The target was an Asp23/Gls24 family envelope stress response protein from Pseudonocardiaceae.

Target sequence: MTARQDLTREILAALSKVDGLRPSTPSTVSAASWVPWDWDSLAVEIGEDLVRVQVVATKLPLPALLGKANAVIRPVLARTELATARLEIVVTDVDRTAFKRDSRHRSDA

Starting nanobody, numbered sequentially along the chain: EVQLVESGGGLVQPGGSLRLSCAASGFTFSSSYMSWVRQAPGKGLEWIGVILRAGNTPYNPSLKSLVTISRDNSKNTLYLQMNSLRAEDTATYYCARFLYDFGSYGKADLDIWGQGTTVTVSS

Predicted structure:
């Protein structure tokens, strides 16, 4: 029980090392705005044989970012009973800043 | 029709324990995040916790030692176990579906609510 909460924290810490990914959080909260949610922790699901981490990409390309996310999270899992668990890194959105290019490309419009 | 029906409320003595149930129908329970919320008389809503699909359960830190949320997907039922009850735990207890849409434009909401079950802690 405590190990699962500690593991969530360690996964989030590892994910924070990947420039271009952040934990998924809602952009708006309606009727639940009064709840003091730990939004980052809700992005991490830990089951008996599955670890799922839901992320938003703020940079491209995705294959490189996801490879880096796998490389930083796998060692965290390897130190636990979840060493052989399925690791799913799910991109739930791509922030518009990931598409940001130099605005000079649009200057002749 | 989507429904959540709470049961198990009633009168309990201080220090006692009580288990609440929430029967769900009309949606895929096993794929849903579920939550318990309470409201003491004359007070606002207080979140108790949420249970995720994989079974991990973030709790309100102030209630963490007093409550346990569990689910039985084969029975489409959510549970709330409460221990060491005190007078301040007197409230209407609601079961709710937690809609969490991941992403930049997503929302988080308690979108489907039961009618509640009343727990009274009194000597």
């Amino acid at each position: 029980m405590t190990a699962r909460q500690d593991l969530t924290r360690e996964i989030l810490a590892a994910l924070s090392k990947v420039d271009g990914l952040r934990p998924s959080t809602p952009s708006t909260v309606s009727a639940a705005s009064w709840v003091p949610w730990d939004w980052d922790s809700l992005a991490v699901e830990i089951g008996e044989d599955l670890v799922r981490v839901q992320v938003v990409a703020t940079k491209l390309p995705l294959p490189a970012l996801l490879g880096k996310a796998n490389a930083v999270i796998r060692p965290v899992l390897a130190r636990t009973e979840l060493a052989t668990a399925r690791l799913e890194i799910v991109v739930t959105d791509v922030d518009r800043t990931a598409f940001k290019r130099d605005s000079r490309h649009r200057s002749d419009a | 029709e989507v429904q959540l029906v709470e049961s198990g409320g009633g009168l309990v003595q201080p220090g006692g324990s009580l288990r609440l149930s929430c029967a769900a129908s009309g949606f895929t329970f096993s794929s849903s995040y579920m939550s318990w919320v309470r409201q003491a008389p004359g007070k606002g809503l207080e979140w108790i916790g949420v249970i995720l699909r994989a079974g991990n359960t973030p709790y309100n830190p102030s209630l963490k030692s007093l409550v346990t949320i569990s689910r039985d997907n084969s029975k489409n039922t959510l549970y709330l176990q409460m221990n060491s009850l005190r007078a301040e735990d007197t409230a209407t207890y609601y079961c709710a579906r937690f809609l969490y849409d991941f992403g930049s434009y997503g929302k988080a909401d308690l979108d489907i609510w039961g009618q509640g079950t009343t727990v009274t802690v009194s000597s």

All structures and binding effects described here were computed, and none was measured.

The first trial made Ser104Leu in the binder's CDR3, where serine hydrogen-bonded to target Asp93 and, through its backbone, Ser27. The prediction was level with the starting design, which remained the reference. Leucine kept only the bond to Ser27, suggesting that the bonds to Asp93 were dispensable.

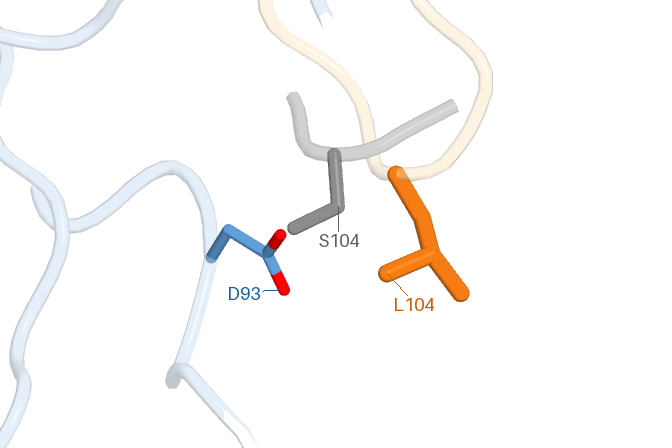
Ser104Leu beside target Asp93, with the old side chain in gray, the new one in orange and target residues in blue. These views use one predicted model apiece and draw its polar contacts as dashes; the discussion ignores those that don't recur across predictions.

Asn56Tyr replaced a CDR2 side chain that hydrogen-bonded to the backbone of target Val44. It came out behind in the prediction. The tyrosine could not be placed reliably; its ring may have been too long to reproduce the amide's close approach to the target strand.

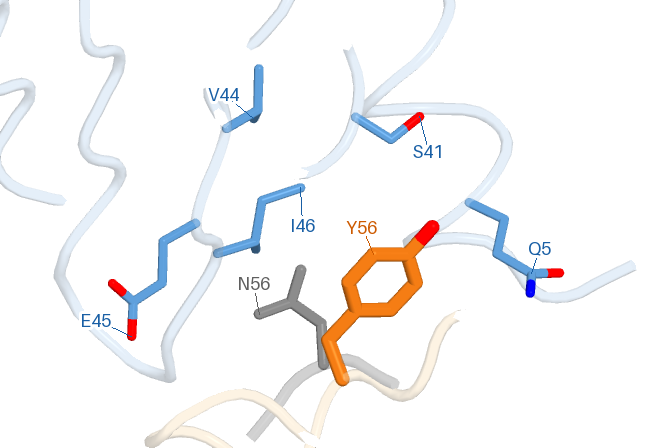
Asn56Tyr with target Gln5, Ser41, Val44, Glu45 and Ile46.

Leu99Ser changed a CDR3 residue with no stable target contact. The result was a predicted gain, and this design became the reference. Serine made no stable contact either, but the backbones of binder Arg53 and Ala54 gained hydrogen bonds to target Glu45, and that of Phe102 gained one to target Ser24. Binder Tyr33, Lys64 and Tyr100 lost contacts with target Glu45, Gln5 and Trp39, respectively. The benefit was presumably indirect, perhaps a resettling of the loops.

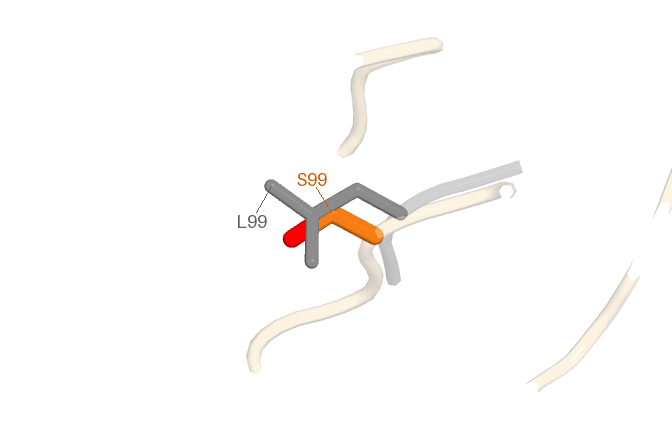
Leu99Ser, with no target residue near enough to draw.

Ala108Trp altered a CDR3 residue that rested against target Pro26 and Val29 and shared backbone hydrogen bonds with Thr28 and Ser30. A large predicted loss followed. The new arrangement was uncertain, but two backbones paired so closely probably left no room for an indole ring.

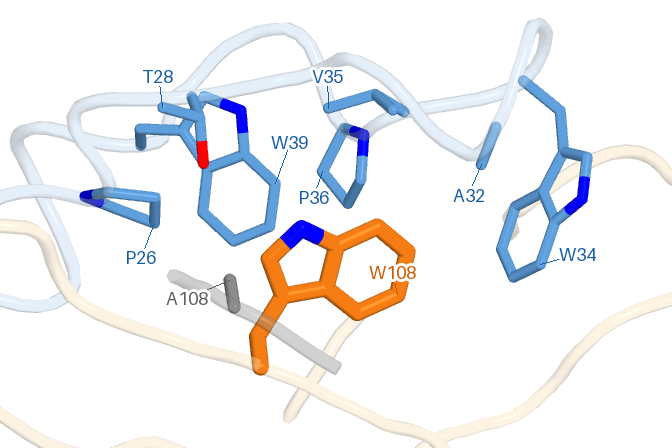
Ala108Trp with target residues including Pro26, Thr28, Trp34 and Trp39.

In CDR3, Tyr100Arg replaced a ring that lay against target Thr25, Pro26 and Leu42, with its hydroxyl bonded to the Ser24 backbone. The mutation was expected to hurt severely. Arginine had no dependable modelled position, and a flexible, charged chain was likely a poor substitute on this largely nonpolar surface.

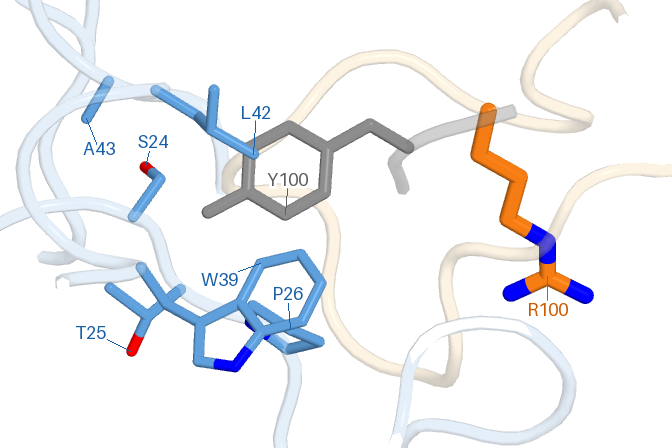
Tyr100Arg overlaid on the reference pose, near target Ser24, Thr25, Pro26 and Leu42.

Asn56Asp returned to the CDR2 asparagine, which now hydrogen-bonded to the backbones of target Val44 and Ile46 and pressed against Glu45 and Ile46. The variant came out far behind in the prediction, with its contacts unresolved. Aspartate has nearly the same shape but cannot donate a side-chain hydrogen bond, and its charge may also have been repelled by target Glu45.

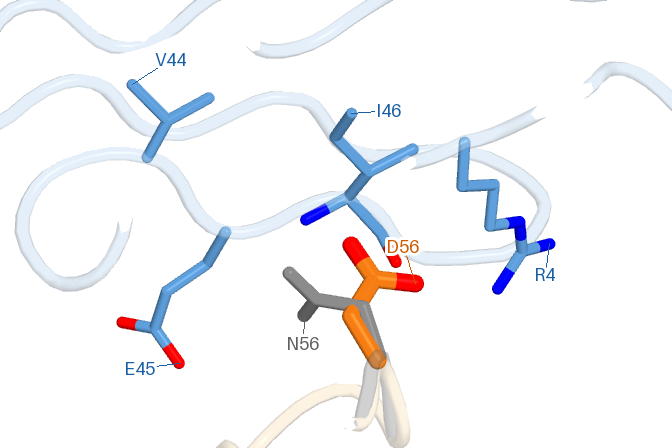
Asn56Asp overlaid on the reference pose, with target Arg4, Val44, Glu45 and Ile46.

Arg53Tyr removed a CDR2 arginine that formed a salt bridge with target Glu45 while lying close to the like charge of target Arg52. This gave a predicted loss. No trustworthy placement emerged for tyrosine, but the salt bridge seemed to be worth more than any relief from repulsion.

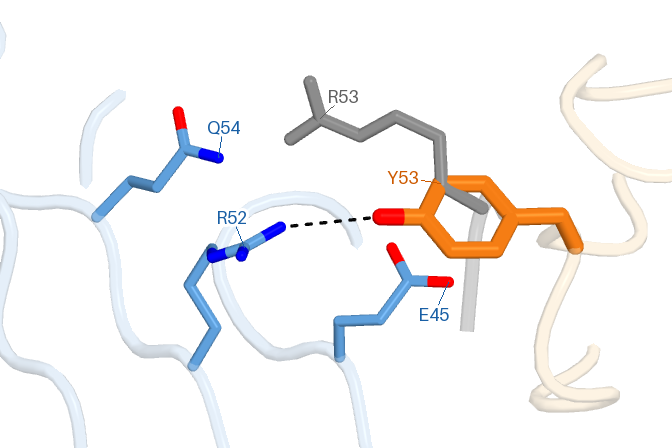
Arg53Tyr with target Glu45, Arg52 and Gln54.

The neighbouring mutation Ala54Lys lengthened a residue that touched target Glu45 and Ile46 and bonded to Glu45 through its backbone. The predicted loss was large. Lysine's position was left in doubt; despite the nearby glutamate, its charge may have been poorly accommodated beside the nonpolar Ile46.

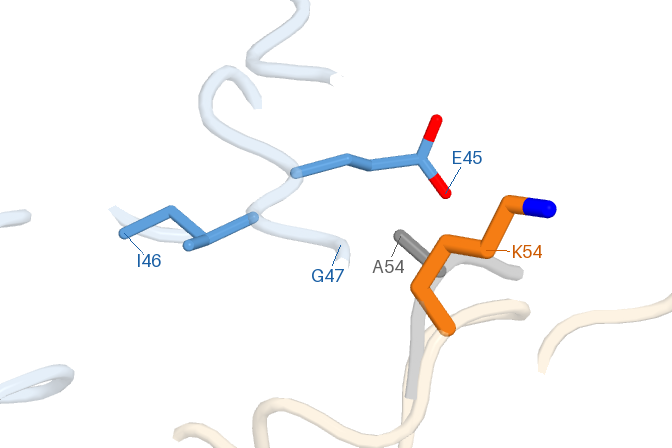
Ala54Lys with target Glu45, Ile46 and Gly47.

Arg53Asn put a short, neutral amide in place of the arginine paired with target Glu45. It fell far behind the reference in the prediction. Its contacts could not be established. Removal of the salt bridge was again a plausible cause, though that did not explain why asparagine fared worse than tyrosine.

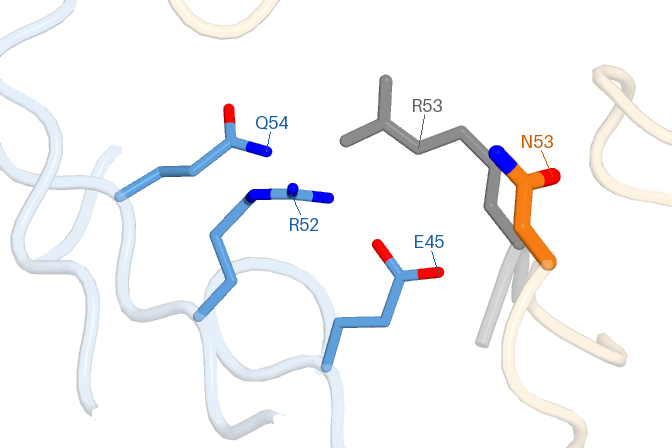
Arg53Asn with target Glu45, Arg52 and Gln54.

Phe98Ile exchanged a CDR3 ring lying against target Trp39 and Leu42 for a smaller, branched side chain. The prediction was essentially unchanged, and phenylalanine was retained. Isoleucine had no persistent target contact, so the ring's packing apparently contributed little on balance.

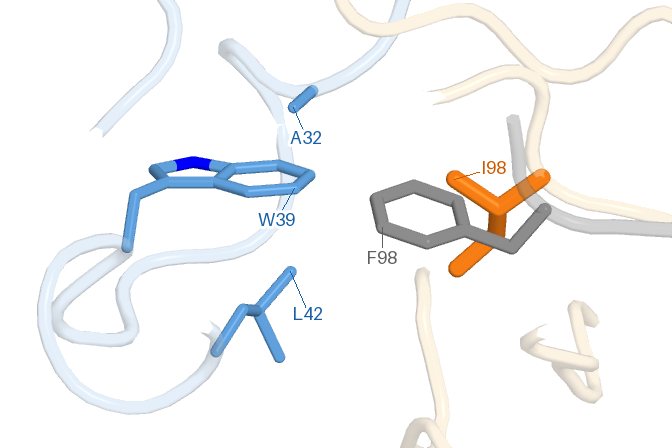
Phe98Ile with target Ala32, Trp39 and Leu42.

Tyr105Glu introduced a negative charge at a CDR3 position that held target Ser27 through a backbone hydrogen bond. It was expected neither to help nor to hurt, and was not carried forward. That bond survived, as suits a contact that needs no particular side chain. Elsewhere, binder Trp47 gained contact with target Pro36, and binder Phe102 lost its bond to Ser24.

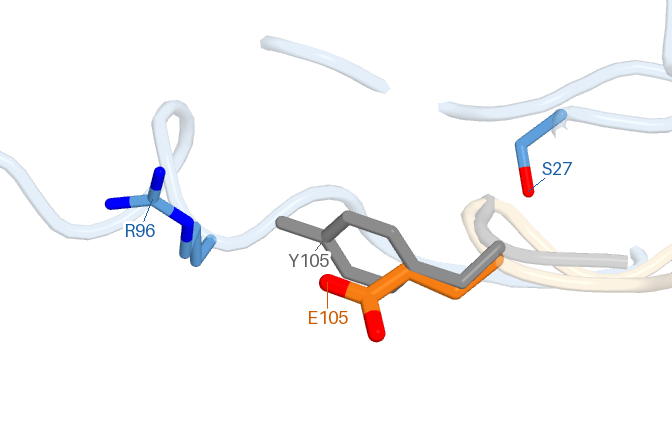
Tyr105Glu with target Ser27 and Arg96.

Gly103Glu added a side chain where CDR3 only grazed target Thr25, Val56, Thr92 and Asp93. A heavy predicted loss resulted, and the variant's geometry was unreliable. Glutamate may have crowded the site, repelled Asp93 or prevented a backbone turn that glycine allowed.

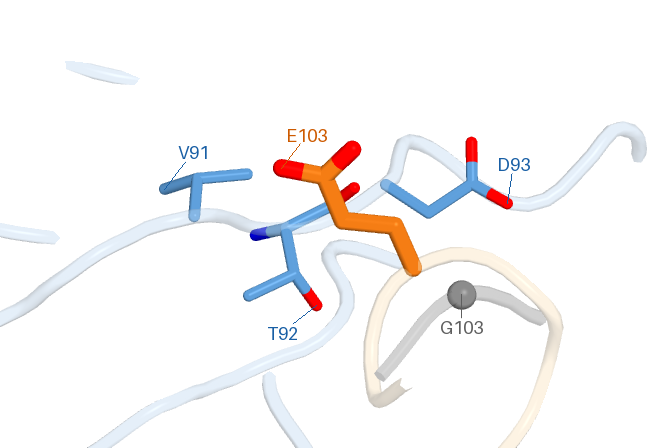
Gly103Glu overlaid on the reference pose, with target Val91, Thr92 and Asp93.

Ala54Leu enlarged the CDR2 alanine that sat against target Glu45 and Ile46. It came out far ahead in the prediction and joined Leu99Ser in the reference. Leucine lacked the backbone bond to Glu45 but still touched both residues, and it also reached target Leu50. Covering this hydrophobic patch probably supplied the gain, and the contrast with lysine suggested that added bulk had to be nonpolar.

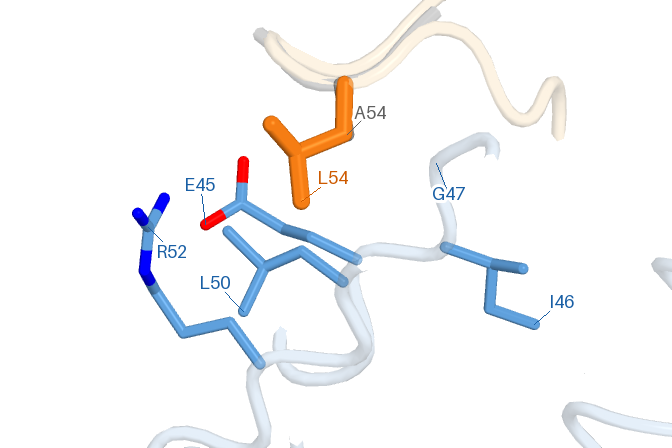
Ala54Leu with target Glu45, Ile46, Gly47, Leu50 and Arg52.

Asp109Trp replaced a CDR3 residue in marginal contact with target Ser30 and Ala31. Against the new reference, it was expected to hurt. Tryptophan found no lasting partner, although binder Val50 gained contact with target Leu42. The contacts offered no clear explanation for the loss.

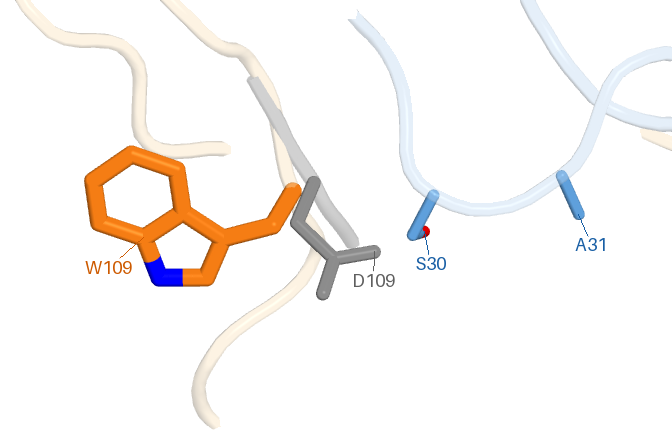
Asp109Trp with target Ser30 and Ala31.

Arg53Ser shortened the CDR2 side chain that packed against target Glu45 and paired with its charge. The outcome was a predicted loss. Serine still hydrogen-bonded to Glu45, but a neutral bond apparently could not replace the salt bridge and packing, in keeping with the tyrosine and asparagine results.

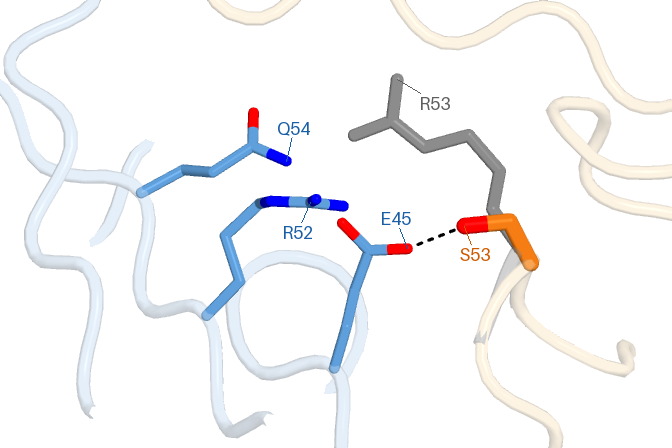
Arg53Ser with target Glu45, Arg52 and Gln54.

Tyr105Asn revisited the CDR3 tyrosine, which by then only brushed target Ser27. The prediction showed no appreciable change, so the reference stood. Asparagine made a backbone hydrogen bond to Ser27, and binder Thr57 gained one to target Gln5. As with glutamate, the identity of this side chain seemed to matter little.

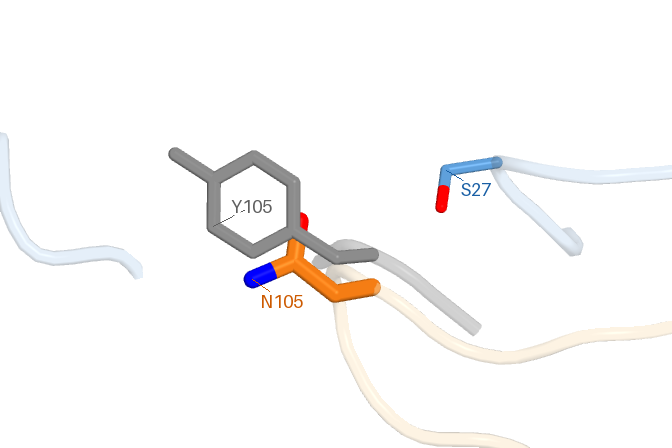
Tyr105Asn beside target Ser27.

Asn56Val substituted a nonpolar side chain for the CDR2 amide bonded to the backbones of target Val44 and Ile46. It was expected to hurt greatly. Valine still touched Ile46 but made neither bond, while binder Thr57 gained a backbone bond to target Gln5. Together with tyrosine and aspartate, this pointed to a need for a compact amide able to both donate and accept hydrogen bonds.

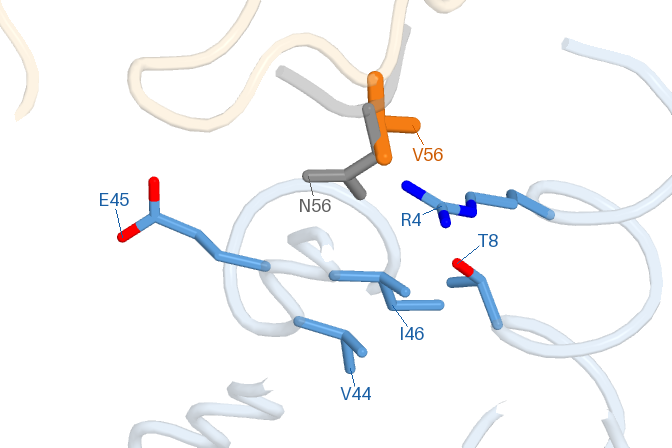
Asn56Val with target Arg4, Thr8, Val44, Glu45 and Ile46.

Ser104Pro changed the CDR3 serine that lay against target Asp93 and bonded to it through both backbone and side chain. The variant came out ahead in the prediction and became the reference. Proline touched Asp93 without either bond. Binder Tyr100 and Ala108 gained packing against target Trp39, while binder Gly106 lost a hydrogen bond to Ser27. Since leucine had made no difference in the starting design, the gain may have come from proline restricting the loop to a favorable shape.

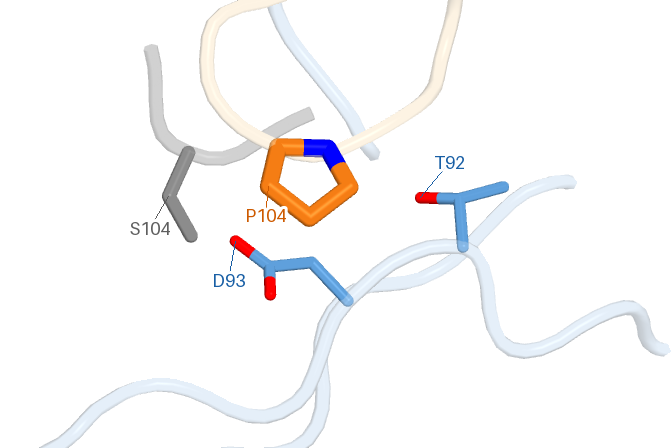
Ser104Pro with target Thr92 and Asp93, the earlier binder overlaid on the new pose.

The best design overall carried Ala54Leu, Leu99Ser and Ser104Pro. It came out far ahead of the starting nanobody in the prediction, and its interface was modelled with confidence.

Final sequence: EVQLVESGGGLVQPGGSLRLSCAASGFTFSSSYMSWVRQAPGKGLEWIGVILRLGNTPYNPSLKSLVTISRDNSKNTLYLQMNSLRAEDTATYYCARFSYDFGPYGKADLDIWGQGTTVTVSS

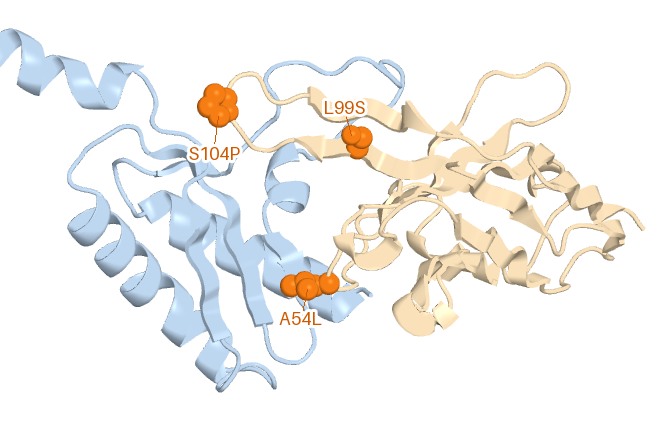
The final complex, with the target in pale blue, the binder in pale orange and the side chains from Ala54Leu, Leu99Ser and Ser104Pro as orange spheres.

The predictions favored a CDR2 that met the target strand around Glu45 in three ways. Binder Arg53 supplied a positive charge for Glu45, Leu54 a hydrophobic side chain reaching Ile46 and Leu50, and Asn56 an amide for the Val44 and Ile46 backbones. In CDR3, they favored aromatic Tyr100 against target Pro26, Trp39 and Leu42, small residues at 103 and 108, and serine at 99 and proline at 104, both probably acting through loop shape. Binder positions 98 and 105 tolerated the substitutions tried. Framework Val37, Leu45 and Trp47 covered target Trp34 in the model, although their contribution was not tested.

The predictions argued against neutral replacements for binder Arg53, any tested departure from Asn56, lysine at 54, arginine at 100, glutamate at 103 and tryptophan at 108 or 109. Added hydrophobic bulk was expected to help where it reached a nonpolar patch, and to hurt where binder and target backbones already met.